Client: The target is the UPF0122 protein KHZ95_06145 from Eubacteriales. How can a nanobody cover the leucines and tyrosines of a mostly helical site while satisfying the charges and backbone groups among them?

The target sequence: MDKIYHITLLLDFYGELLTEKQRSVMSSYYFDDYSLNEIAEEHSITRQAVQDMIKRTEKLLNQYEEKLMLVDKYLNRKNKVDMALNEIDALINEGNDKLLQVRSLVSGILD

The starting nanobody: QVQLQESGGGLVQPGGSLRLSCAASGTGFLSLVVGWYRQAPGKERELVASILRSGVTNYAESVEGRFTISRDNVKNTLYLQMNSLKPEDTAMYYCRDFGSDSWGQGTQVTVSS

Consultant: It needs to bury nonpolar surface without stranding polar groups. The structures and outcomes here are all computed; none is measured. Numbering runs sequentially along each chain, without an antibody scheme.

Initially, the binder's CDR1 and CDR2 loops cover target Leu17, Tyr64 and Leu68, while binder Glu61 and Arg96 form salt bridges with target Lys21 and Glu16, respectively.

Client: What does V33L+Y59N do?

Consultant: Computed binding goes down sharply. In CDR1, Val33 rests against target Leu17 and Leu68, while CDR2's Tyr59 grazes target Thr19. The variant has no reliable placement, so its contacts cannot show which edit is responsible.

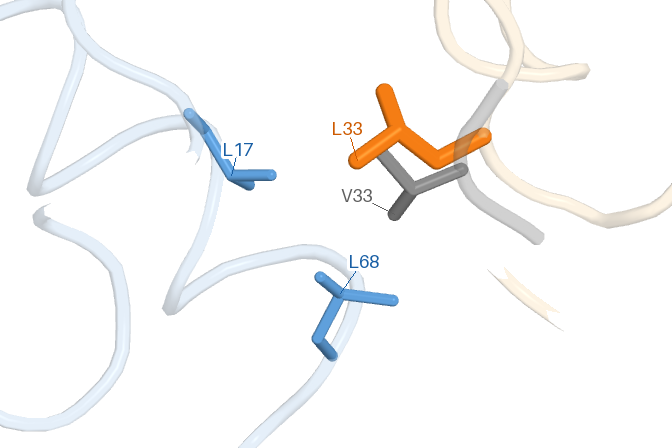
V33L beside target Leu17 and Leu68, with the old side chain gray, the new one orange and target residues blue. Here and below, any dashes link polar atoms that lie close in one sampled model; only those that persist from model to model count as bonds in the text.

Client: And L52T, in CDR2?

Consultant: It is predicted to impair binding severely. Binder Leu52 lies against target Tyr64, Lys67 and Leu68, and with threonine no convincing complex emerges. A shorter, more polar side chain probably covers this greasy patch poorly.

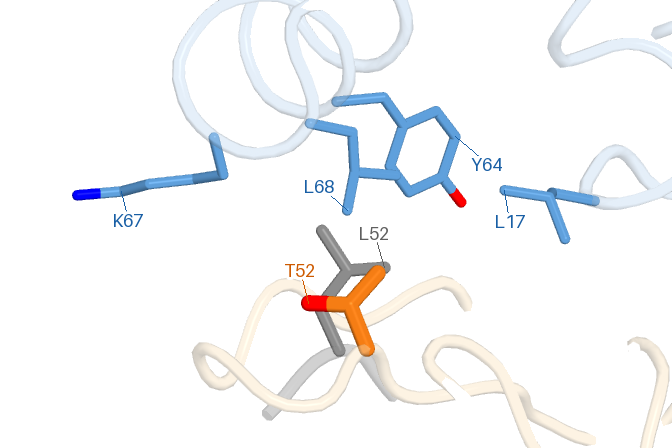
L52T near target Leu17, Tyr64, Lys67 and Leu68.

Client: What about L32P+V33M, in CDR1?

Consultant: Computed binding goes up, making this variant the parent, the design that further edits build on. Pro32 touches target Leu68 more lightly than leucine does, while Met33 keeps valine's contacts with target Leu17 and Leu68. Binder Ser50 gains packing and a backbone hydrogen bond with Leu17, and binder Leu52 trades target Lys67 for Leu17. The loops may settle better around Leu17, though neither edit can be credited alone.

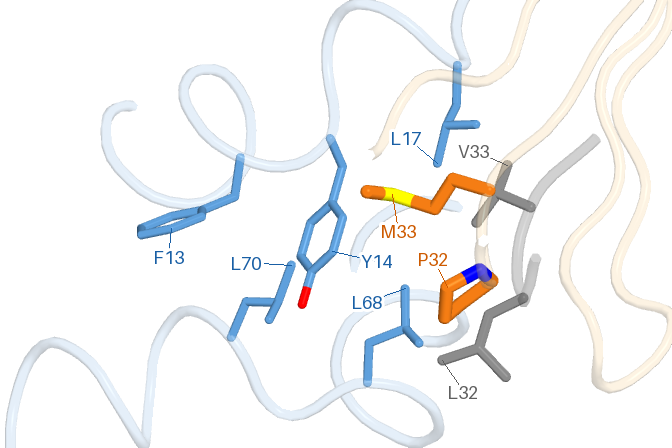
L32P+V33M with target Tyr14, Leu17 and Leu68.

Client: How does S54R+N58G fare in CDR2?

Consultant: It is much less likely to bind, by the model. Binder Ser54 contacts target Lys67, and binder Asn58 hydrogen-bonds to the target's Leu17 backbone and Gln22 while leaning on Leu60. The variant cannot be placed reliably. Losing the amide is a plausible cause, but the bulky arginine may contribute.

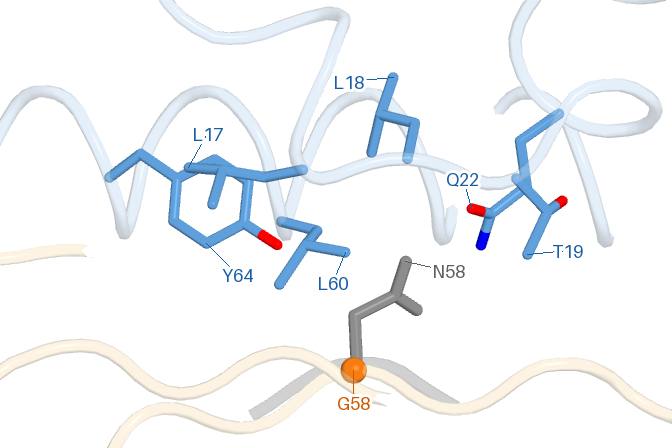
N58G laid onto the parent's pose, near target Leu17, Gln22 and Leu60.

Client: And L52N+S54E?

Consultant: The pair is predicted to destabilize the complex greatly. The parent's Leu52 covers target Leu17, Tyr64 and Leu68, and its Ser54 meets Lys67; the variant finds no dependable pose. Glutamate could in principle pair with that lysine, but any benefit may be outweighed by putting polar asparagine on a hydrophobic patch.

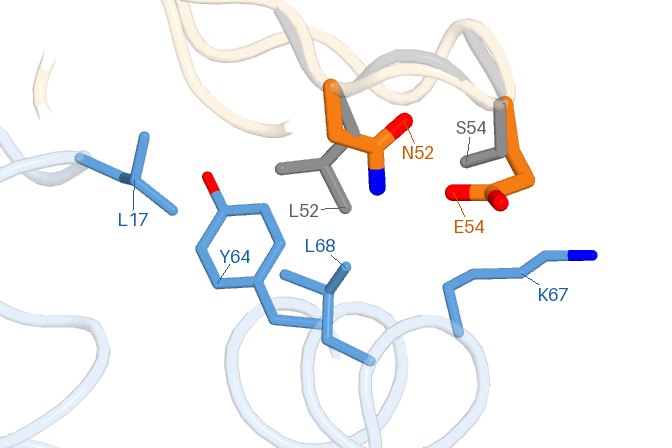
L52N+S54E laid onto the parent's pose, with target Leu17, Tyr64, Lys67 and Leu68.

Client: What happens with F98I, in CDR3?

Consultant: It is predicted to improve binding and is carried forward. Like phenylalanine, Ile98 sits against target Glu16 and Leu17. An aromatic ring seems unnecessary here, though the unchanged contacts do not explain the gain.

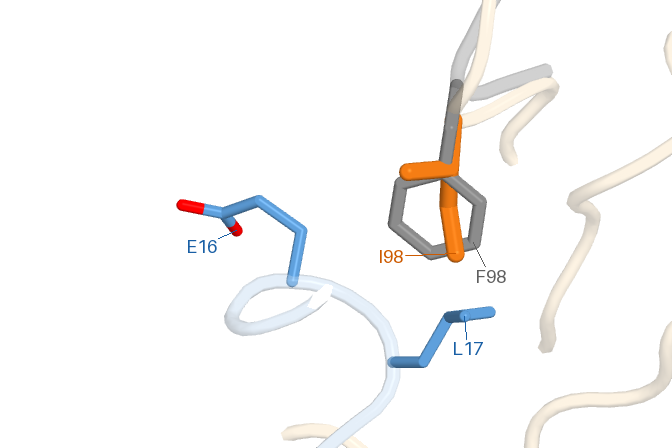
F98I beside target Glu16 and Leu17.

Client: What of L52I+S54G?

Consultant: This variant is more likely to bind, by the model, and becomes the parent. Ile52 preserves the packing on target Leu17, Tyr64, Lys67 and Leu68, while Gly54 gives up most of serine's contact with Lys67. Binder Met33 now reaches target Tyr14, and binder Val56 reaches target Gln63. Different branching, a more flexible backbone, or both may improve the fit.

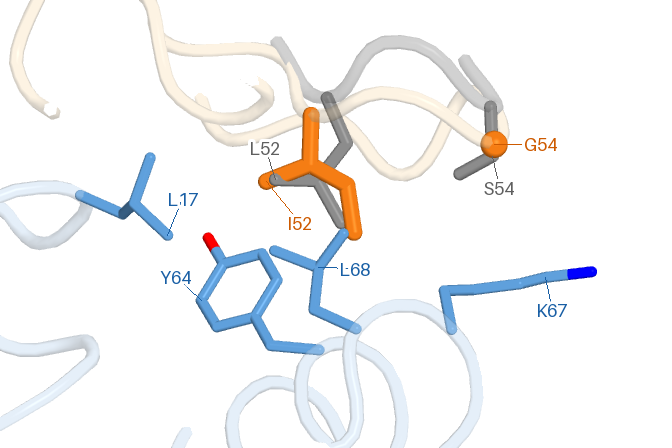
L52I+S54G with target Leu17, Tyr64, Lys67 and Leu68.

Client: And S50N+I52L?

Consultant: Computed binding goes down. Asn50 retains serine's hydrogen bond to the target's Leu17 backbone, but Leu52 holds only Tyr64 and Leu68, losing Leu17 and Lys67. Binder Met33 leaves target Tyr14. In the framework, Tyr37 loses its hydrogen bond to the target's Glu16 backbone, and Leu47 leaves target Leu18. Together, the edits seem to shift the wider interface.

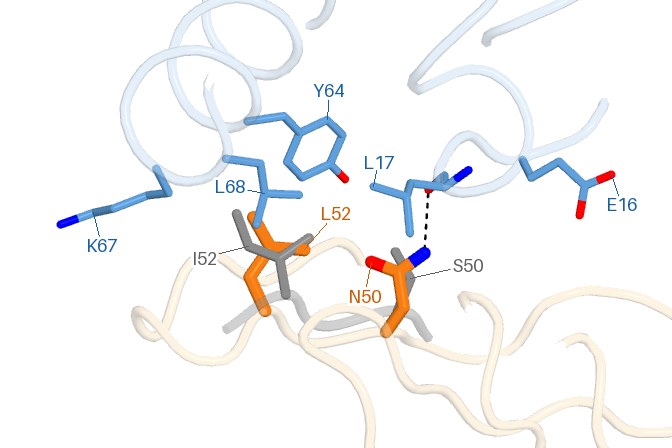
S50N+I52L near target Leu17, Tyr64, Lys67 and Leu68.

Client: What does N58W do?

Consultant: It is predicted to impair binding drastically, leaving no trustworthy pose. Tryptophan probably cannot fit where asparagine links the target's Leu17 backbone and Gln22, nor reproduce the amide's ability to both donate and accept hydrogen bonds.

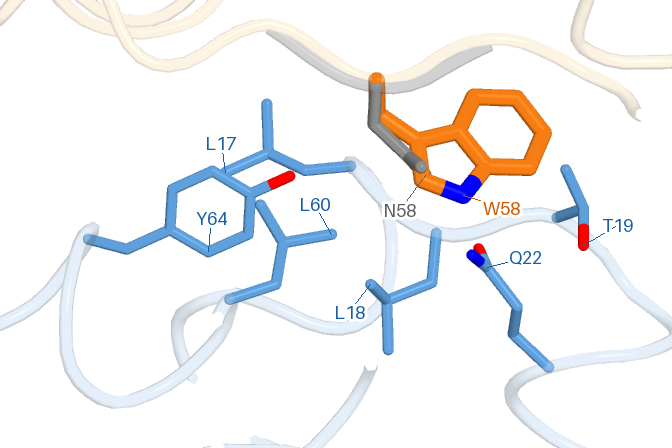
N58W laid onto the parent's pose, among target Leu17, Gln22, Leu60 and Tyr64.

Client: How about S50T+R53H?

Consultant: Computed binding is about the same, so the parent stays. Thr50 keeps a hydroxyl and the hydrogen bond to the target's Leu17 backbone. His53, like arginine, only brushes target Lys67 and Leu68. Contacts with target Tyr14, Glu16 and Leu18 lapse as in S50N+I52L, so those losses alone seem not to explain that variant's decline.

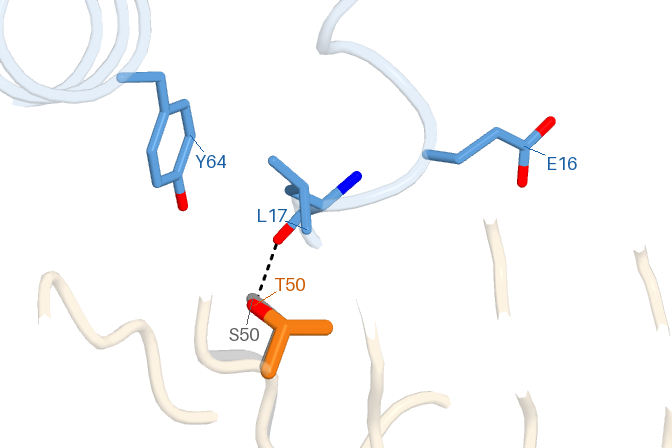
S50T with target Glu16, Leu17 and Tyr64.

Client: And M33L?

Consultant: Predicted binding hardly changes, and the parent keeps methionine. Leu33 holds target Leu17 but loses Tyr14 and Leu68, suggesting that covering Leu17 is this position's main job.

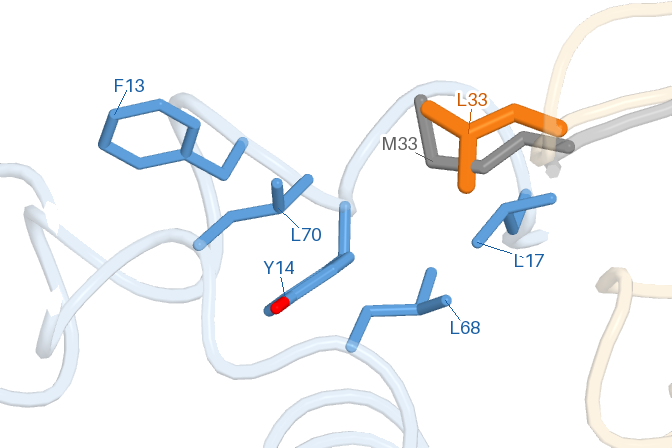
M33L near target Tyr14, Leu17 and Leu68.

Client: What about N58T?

Consultant: It is predicted to destabilize the complex. Thr58 still meets target Leu60 and makes a hydrogen bond to Tyr64, but those to the Leu17 backbone and Gln22 disappear. The new bond apparently does not make up for them.

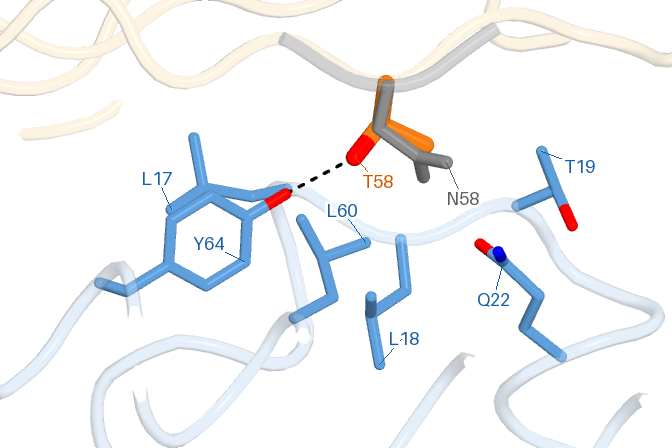
N58T among target Leu17, Gln22, Leu60 and Tyr64.

Client: And N58S?

Consultant: Computed binding goes down steeply. Ser58 only skims target Leu17, Gln22, Leu60 and Tyr64, and binder Tyr37, Leu47 and Ile98 also lose contacts. Serine is polar but probably too short, and lacks the methyl group that may help threonine pack.

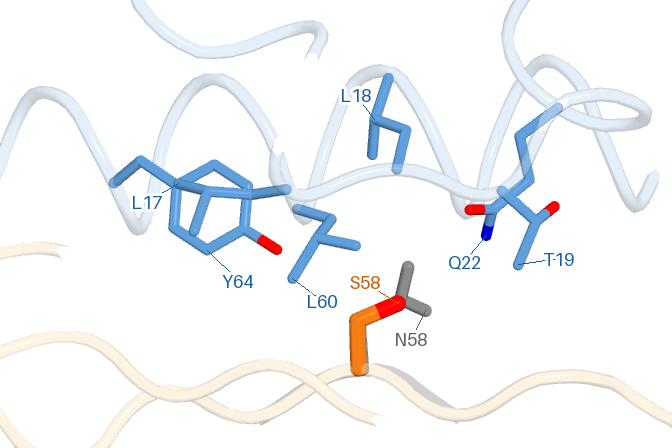
N58S beside target Leu17, Gln22, Leu60 and Tyr64.

Client: What does I51Y change in CDR2?

Consultant: Modelled binding stays about level, and the edit is not kept. Either side chain has only marginal contact with target Leu17, which may be why a ring is tolerated. Elsewhere, binder Arg53 and Val56 gain packing while Ile98 loses some.

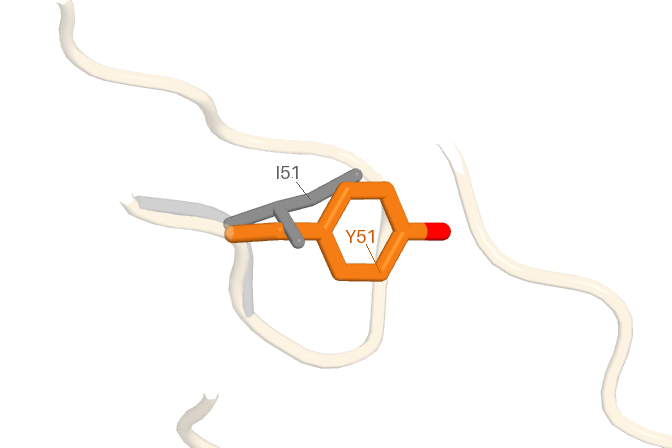
I51Y, with no target residue close enough to draw.

Client: How does M33Y+S50I fare?

Consultant: By the model, it is far less likely to bind. Tyr33 touches target Leu17 and Leu68 but loses Tyr14. Ile50 still contacts Leu17 but has no hydroxyl to bond with its backbone, and binder Ile52 comes off Leu17. The missing bond, the added bulk, or both could be responsible.

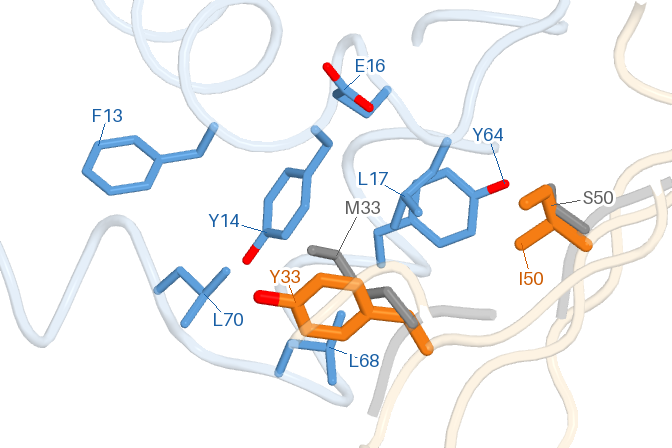
M33Y+S50I with target Tyr14, Glu16, Leu17 and Leu68.

Client: And R53W+N58S?

Consultant: It is predicted to impair binding heavily. Neither new residue keeps a consistent hold on the target. Binder Arg53 is peripheral in the parent, and N58S alone is already very damaging, so losing asparagine's hydrogen bonds may be explanation enough.

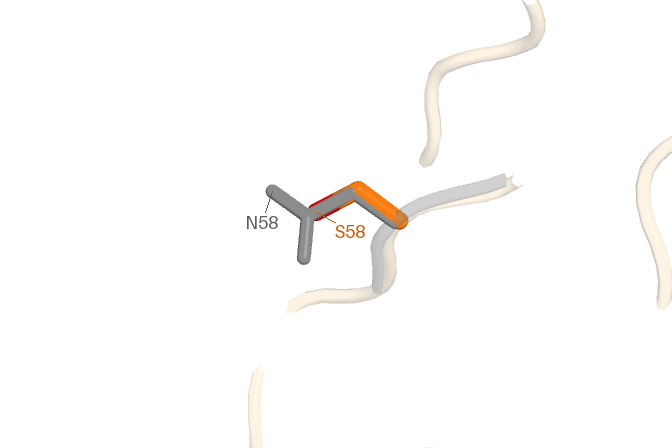
N58S with the parent laid onto the new pose, where no target residue is close enough to draw.

Client: What about T57I+R96Y?

Consultant: Computed binding goes down a long way, with no credible placement. CDR2's Thr57 scarcely meets target Leu60, whereas CDR3's Arg96 pairs with target Glu16. Neutral tyrosine cannot form that salt bridge, making it the likelier cause, though the edits are not separated.

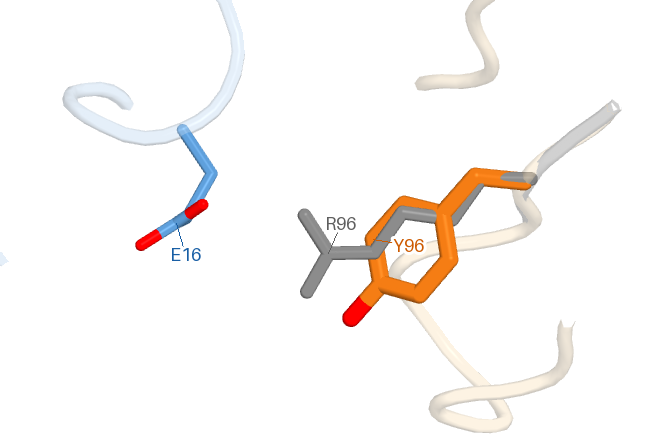
R96Y laid onto the parent's pose, beside target Glu16.

Client: Which design comes out best overall?

Consultant: The one carrying L32P+V33M+L52I+S54G+F98I, with a confidently modelled interface and far better predicted binding than the start.

Its sequence: QVQLQESGGGLVQPGGSLRLSCAASGTGFLSPMVGWYRQAPGKERELVASIIRGGVTNYAESVEGRFTISRDNVKNTLYLQMNSLKPEDTAMYYCRDIGSDSWGQGTQVTVSS

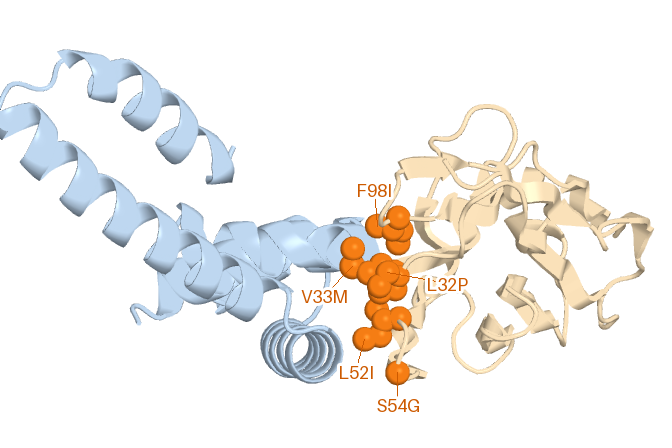
The final complex, with the target pale blue, the binder pale orange and side chains that differ from the start as orange spheres.

Client: So what does this target want from a binder?

Consultant: The predictions favor aliphatic side chains around target Leu17: methionine or leucine at binder position 33, isoleucine at 98, and isoleucine at 52, which also covers target Tyr64 and Leu68. Binder Pro32 and Gly54 accompany gains, but their separate effects are unknown.

They also favor precisely placed polar groups: binder Asn58 for the target's Leu17 backbone and Gln22, a small hydroxyl side chain at binder position 50, and probably binder Arg96 opposite target Glu16. Framework Tyr37, Leu47 and Glu61 add contacts that no edit tests.

The models argue against polar residues at binder position 52, replacing Asn58 with something larger or smaller, and probably against enlarging 33 and 50 together or removing the charge at 96. Peripheral positions 51 and 53 appear more forgiving.